The nanobody covered a surface of the cytotoxic translational repressor of a bacterial toxin-antitoxin stability system, formed by the N-terminal strand, the two helices that follow it and a strand nearer the C-terminus. This surface mixed aromatic and aliphatic side chains with charged ones.

Target sequence: MVFYDEDIKNDIKKGVLPQQIARLFVHAFQALDQTGDLNLFDIKKLKTSSSDEFYRLRKGKYRAIFTMSGRDFYVHAITKRGEVYRKWP

Starting nanobody: QGQLVESGGGLVQPGGSLRLSCADAGSISSSSDVAWYRQAPGKERELVARIMLLGVTIYADFVKGRFTISRDNAKSTLYLQMNSLKPEDTAMYYCARFSSRRGIRRVYWGQGTRVTVSA

Predicted structure:
Amino acid sequence: MVFYDEDIKNDIKKGVLPQQIARLFVHAFQALDQTGDLNLFDIKKLKTSSSDEFYRLRKGKYRAIFTMSGRDFYVHAITKRGEVYRKWP
Amino acid sequence: QGQLVESGGGLVQPGGSLRLSCADAGSISSSSDVAWYRQAPGKERELVARIMLLGVTIYADFVKGRFTISRDNAKSTLYLQMNSLKPEDTAMYYCARFSSRRGIRRVYWGQGTRVTVSA
Repeated sequence: MVFYDEDIKNDIKKGVLPQQIARLFVHAFQALDQTGDLNLFDIKKLKTSSSDEFYRLRKGKYRAIFTMSGRDFYVHAITKRGEVYRKWP
Repeated sequence: QGQLVESGGGLVQPGGSLRLSCADAGSISSSSDVAWYRQAPGKERELVARIMLLGVTIYADFVKGRFTISRDNAKSTLYLQMNSLKPEDTAMYYCARFSSRRGIRRVYWGQGTRVTVSA
């Protein structure tokens, strides 16, 4: 299953994240959830100080930061390239 | 916030219809992630239908085409329209609301409403 952080919903509502961009990521994560094939998209593992394994899915100027557990995808943020992860602990 | 409360369950004949409702004081209307689950005796709880971010809907393979998930945000109410009911649809039906914020995930369950499909 795919789970989106409530802050992503708020960013769409505020216009910080354009709805048409959010739809591209929603489509991408639906495809990942259906196939389990990470090679379908531009995905890289992030180097972090956390013990959790974080990944970045890139689409143009935007990035989705996510983790995986079993078959589940946890989308933590969708932001422009170069922006700090201000909402990320 | 408040409790999620399901209603609309009952006894129906095969081929019959029911509409399940789930209401609360406002959390459904503000949530992007709501679902119906079911649990038959001796089975694990399983997804029936889900509404996600941007209104994307997902149906379990076994119910696609027979059931329709919808919601009325003005009433903070989630619905499951169930048509062409079969004996294998007999279960407790639960509504659920998912919340995820800053890596903290919560699931809120209702008490359930019973659906029995028998001749």

All structures and binding outcomes were computed predictions, not measurements. Residues are numbered sequentially along each chain, not by an antibody scheme. Every substitution was made in the binder and compared with the current lead, initially the starting nanobody.

## Trial 1: D33L

In CDR1, D33 only grazed target F3. With D33L, predicted affinity worsened. The leucine lay against target M1 and F3, and neighbouring CDR1 serines gained hydrogen bonds, but binder R50 lost its bond to the target V2 backbone. The aspartate may have helped hold R50 in place.

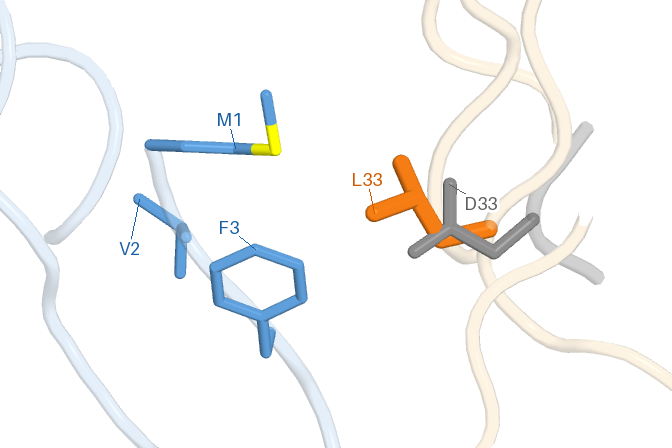
D33L beside target M1, V2 and F3, with the old side chain gray, the new one orange and target residues blue. Each close-up shows one of several predicted models, with close polar atoms joined by dashes; the text follows the consensus of the predictions, so the two can differ.

## Trial 2: L53D

L53 in CDR2 rested against target Y4, K9 and I12. The L53D variant was predicted to bind less strongly than the current lead. It could not be placed reliably, but burying a carboxylate against these largely nonpolar surfaces would probably be costly.

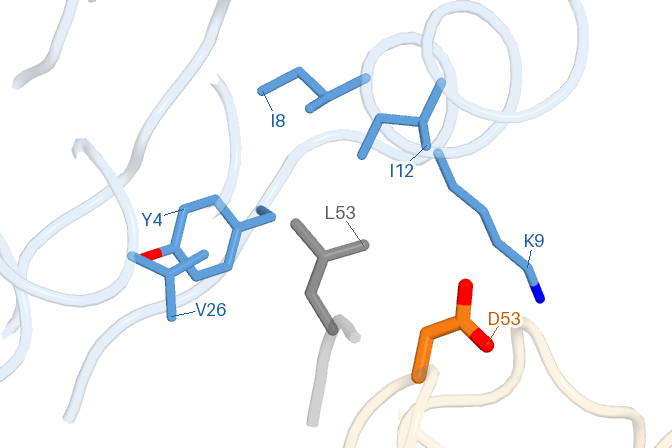
L53D laid onto the earlier pose, near target Y4, K9 and I12.

## Trial 3: S100R

S100 in CDR3 shared a backbone-to-backbone hydrogen bond with target E6. S100R weakened modelled binding. The arginine kept that bond, met target Y74 and hydrogen-bonded to target H76, so the contacts did not explain the loss.

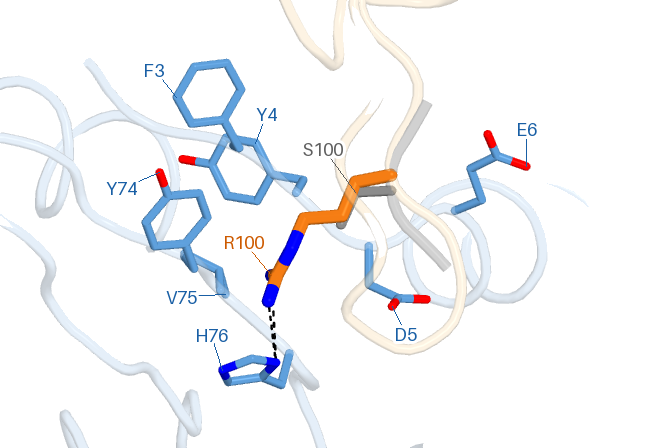
S100R with target F3, E6, Y74 and H76.

## Trial 4: R101Q

R101 in CDR3 formed a salt bridge with target D7. With R101Q, computed affinity was maintained, and the lead stayed unchanged. Glutamine hydrogen-bonded to the same aspartate, suggesting that a positive charge was dispensable here.

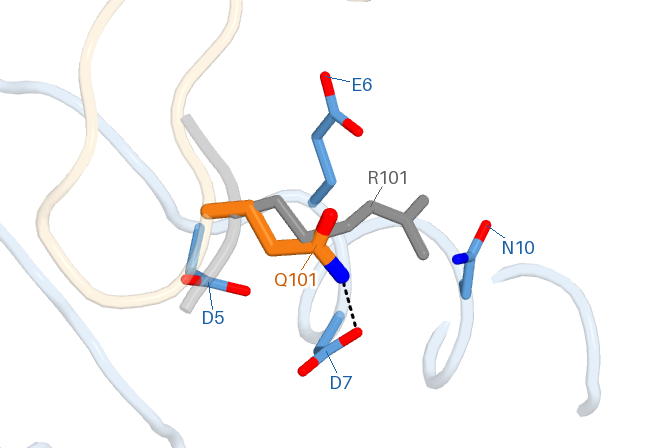
R101Q with target D5, E6, D7 and N10.

## Trial 5: D33Y+F98R

Binder D33 lightly touched target F3, on which F98 of CDR3 rested. The D33Y+F98R variant was predicted to bind far less strongly than the current lead. No reliable pose emerged. Lost aromatic packing, crowding at position 33 or both could have been responsible.

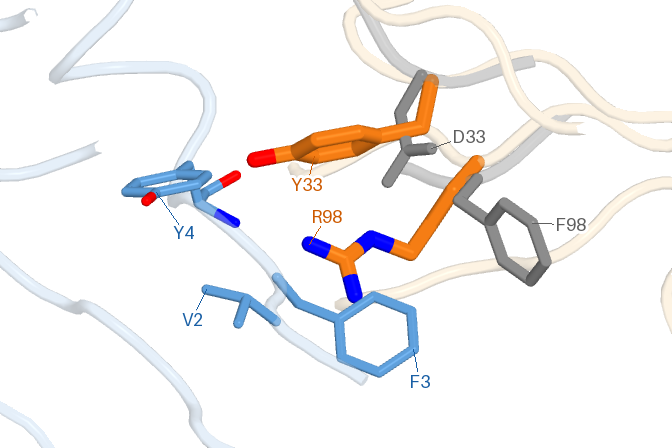
D33Y+F98R laid onto the earlier pose, near target V2, F3 and Y4.

## Trial 6: S31Q

S31 in CDR1 made only marginal contact with target K9. S31Q strengthened predicted binding and was carried forward. The glutamine lay along target K9, I12 and K13, and probably helped by covering helix surface beyond the reach of serine.

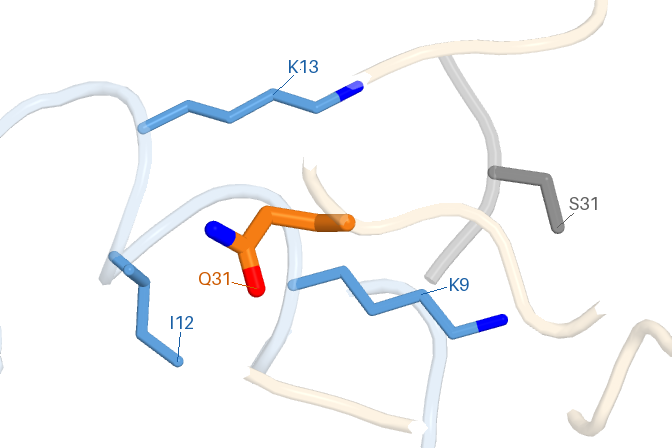
S31Q with target K9, I12 and K13, the old binder laid onto the new pose.

## Trial 7: Q31D

Q31D replaced the glutamine that spanned target K9, I12 and K13. Predicted affinity worsened. The aspartate formed a salt bridge with target K13 but left I12, and binder R105 lost a salt bridge with target D72. The new charge pair apparently did not repay the reduced packing and the cost of desolvation.

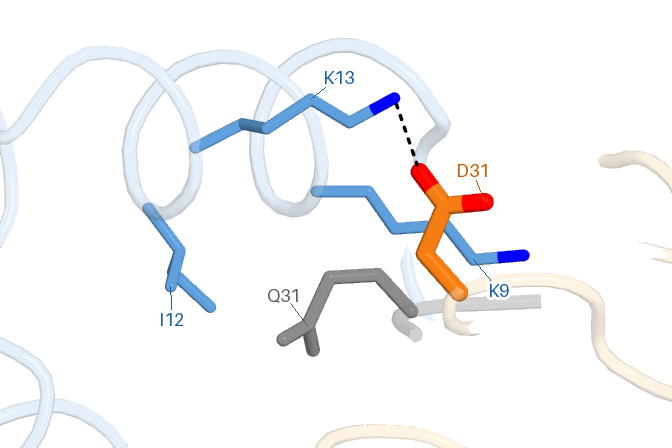
Q31D with target K9, I12 and K13.

## Trial 8: L54F+S100M

L54 in CDR2 contacted target I12, Q19, A22 and R23, while binder S100 bonded to the target E6 backbone. The L54F+S100M variant was predicted to bind about as strongly as the current lead and was not kept. Phenylalanine added target V26, and methionine added target F3, D5 and Y74. Losses elsewhere, including binder R105's contacts with target F3 and D72, may have offset these gains.

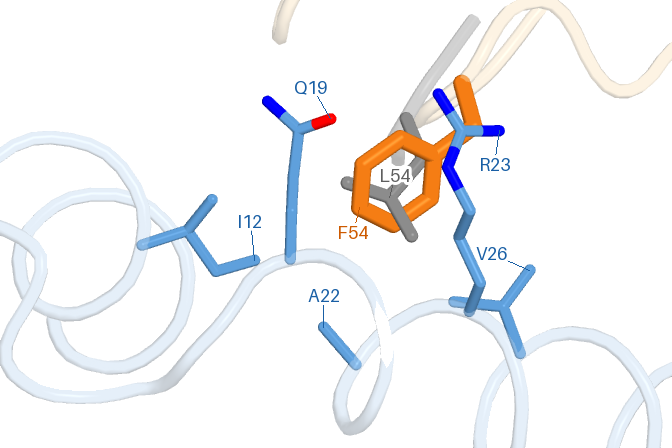
L54F with target I12, Q19, A22, R23 and V26.

## Trial 9: S100L

Binder S100 still held target E6 through its backbone alone. S100L strengthened modelled binding and entered the lead. Leucine preserved the hydrogen bond and settled against target F3, Y4, D5 and Y74. A compact hydrophobic group seemed to suit this aromatic patch better than the long, charged arginine. Methionine, tested only in a pair, could not be judged separately.

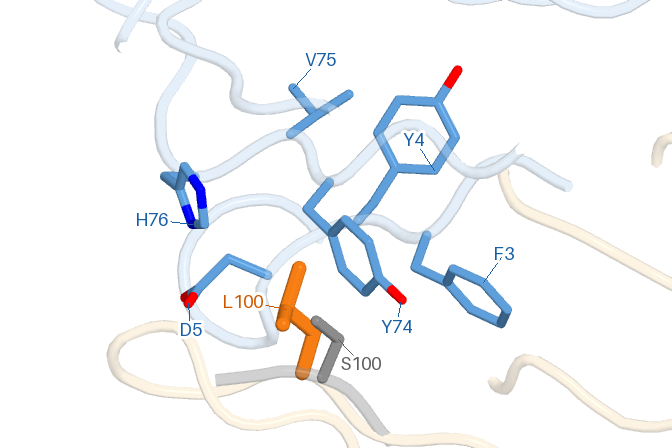
S100L with target F3, Y4, D5 and Y74.

## Trial 10: Q31F+R105K

In the new lead, Q31 contacted target K9, and R105 of CDR3 lay on target F3 and Y74. With Q31F+R105K, predicted affinity held level, and neither was retained. Phenylalanine shifted to target I12 and K13, while lysine kept both aromatic contacts, plausibly through its similar aliphatic stem.

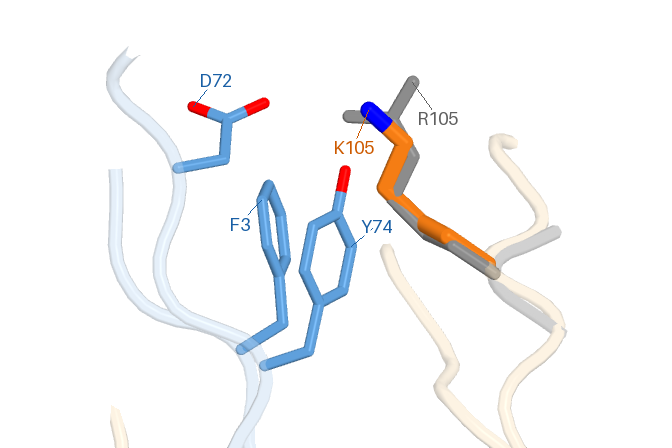
R105K with target F3, D72 and Y74.

## Trial 11: D33N+M52E

Binder D33 skimmed target V2, F3 and K9, and M52 of CDR2 sat against target V2 and Y4. The D33N+M52E variant was predicted to bind far less strongly than the current lead. Both new side chains made only faint contact, and binder L53 lost target K9. A charge facing nonpolar residues was a plausible cause, although removing the aspartate may also have mattered.

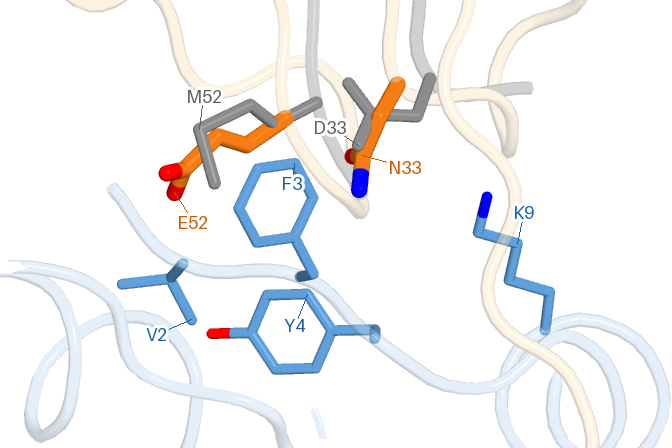
D33N+M52E with target V2, F3, Y4 and K9.

## Trial 12: S99V

S99 in CDR3 lay against target E6. S99V left computed binding about the same, and the lead stood. Valine touched the same glutamate and found no further partner.

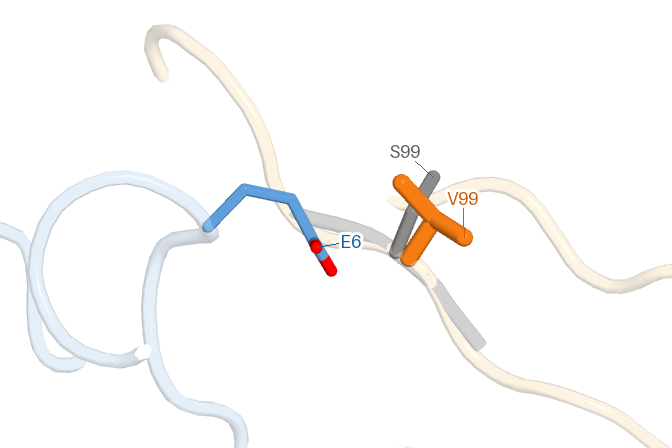
S99V with target E6.

## Trial 13: L54V+R101K

Binder L54 contacted target I12, Q19, A22, R23 and V26, whereas R101 now only brushed target D5 and E6. With L54V+R101K, predicted affinity was maintained, and the pair was set aside. Valine gave up target V26 but gained a backbone hydrogen bond to target R23, and lysine remained peripheral. Position 54 appeared to accept hydrophobic residues of several sizes.

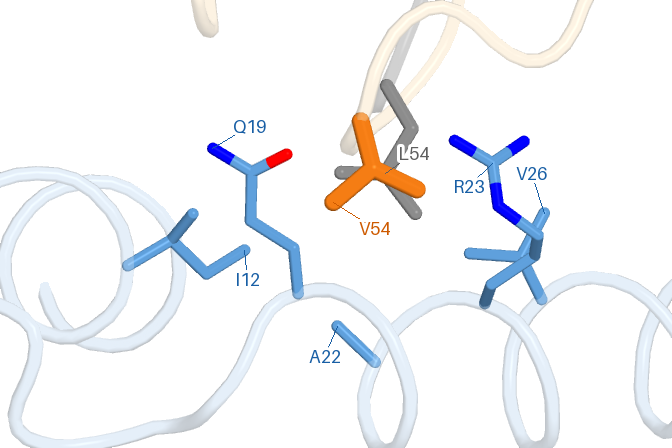
L54V with target I12, Q19, A22, R23 and V26.

## Trial 14: Q31Y+R102G

Binder Q31 touched target K9, and R102 of CDR3 made a backbone hydrogen bond to target D5. The Q31Y+R102G variant was predicted to bind about as strongly as the current lead, which it did not replace. Tyrosine moved onto target I12 and K13, as phenylalanine had, and glycine lost the hydrogen bond. Either both effects were small or they cancelled.

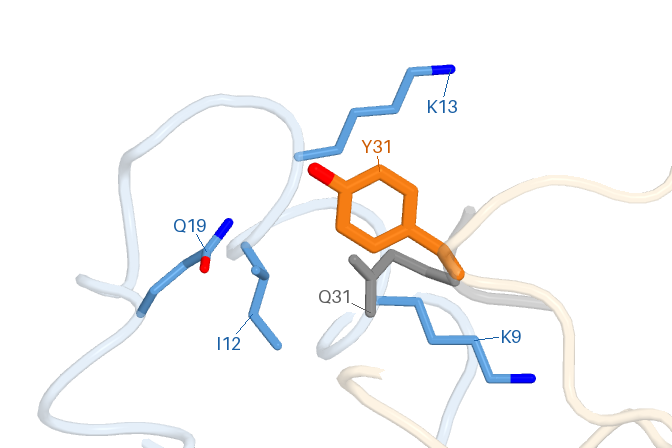
Q31Y with target K9, I12, K13 and Q19.

## Trial 15: V34M+S99V

V34 in CDR1 had no persistent contact with the target, and binder S99 rested on target E6. V34M+S99V strengthened predicted binding, and both were carried forward. Neither position gained a partner, so direct contacts did not explain the result. Because S99V alone had been neutral in the same lead, V34M was implicated, by itself or together with the valine, perhaps through internal packing that adjusted the loops.

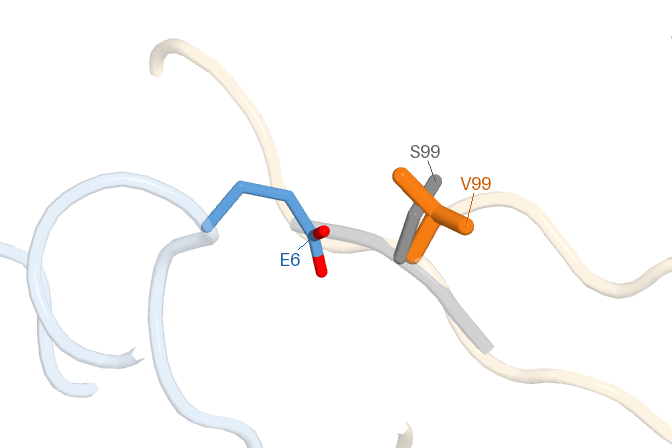
S99V, one of the paired substitutions, with target E6.

## Trial 16: R105V

Binder R105 lay on target F3 and Y74 and formed a salt bridge with target D72. With R105V, modelled affinity was maintained, and the lead kept its arginine. Valine retained both aromatic contacts without the salt bridge, suggesting that the charge pair contributed little.

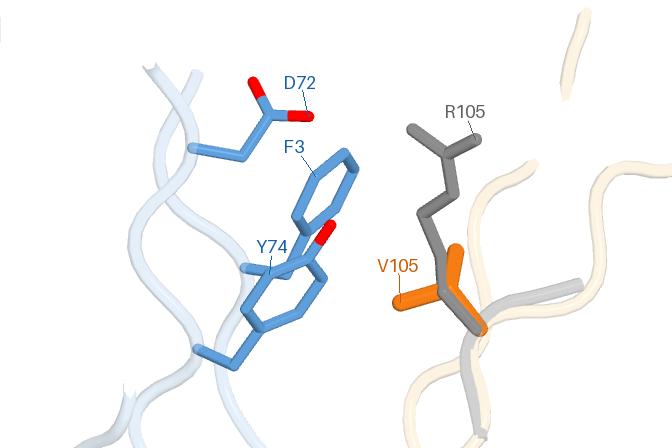
R105V with target F3, D72 and Y74.

## Trial 17: Q31M

Binder Q31 again spanned target K9, I12 and K13. The Q31M variant was predicted to bind about as strongly as the current lead and was not adopted. Methionine covered the same residues, although binder L53 and L54 lost target I12. Reach seemed to matter more here than the amide group.

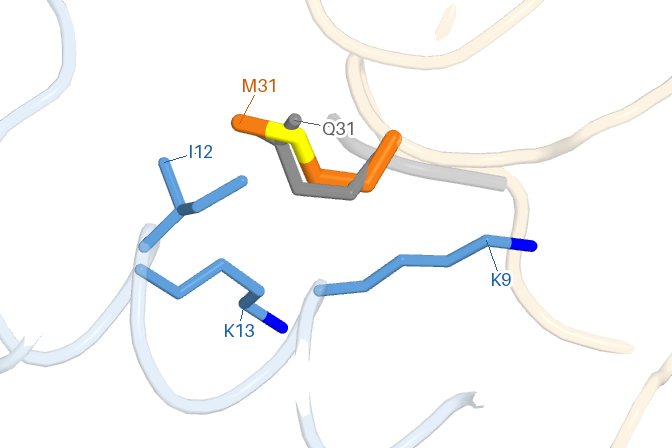
Q31M with target K9, I12 and K13.

## What the predictions favored

The best design carried S31Q+V34M+S99V+S100L. It was predicted to bind far more strongly than the starting nanobody, through a confidently modelled interface.

Final nanobody: QGQLVESGGGLVQPGGSLRLSCADAGSISSQSDMAWYRQAPGKERELVARIMLLGVTIYADFVKGRFTISRDNAKSTLYLQMNSLKPEDTAMYYCARFVLRRGIRRVYWGQGTRVTVSA

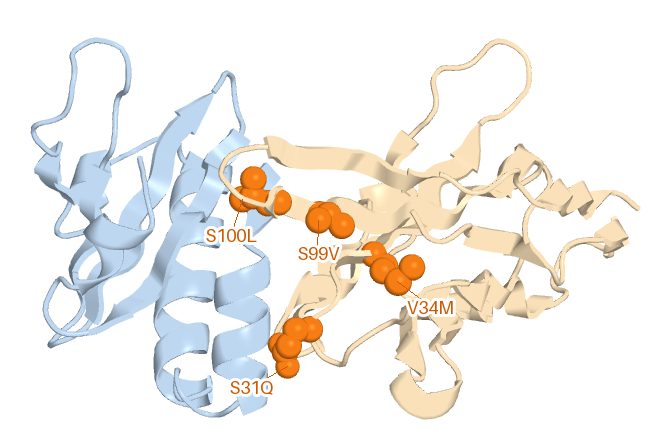
The final complex, with the target pale blue, the binder pale orange and side chains that differ from the start as orange spheres.

The predictions favored nonpolar coverage of two adjoining target regions. On the strands, target F3, Y4 and Y74 were covered by binder M52, F98, L100 and R105. Leucine was the best residue tried at 100, where the backbone also bonded to target E6, while 105 needed only a side chain able to lie on the rings. On the helices, binder L53, L54 and V56 covered the patch around target I12, A22 and V26, and position 31 favored an uncharged side chain long enough to reach target I12 and K13. Methionine at 34, alongside valine at 99, appeared to help indirectly.

Salt bridges from binder positions 101 and 105 were dispensable. The predictions disfavored aspartate at 31 or 53 and arginine at 100, and most strongly the pairs D33Y+F98R and D33N+M52E. They also favored keeping binder D33 despite its faint contact with the target, since every variant that replaced it fared worse, although only D33L tested that position alone.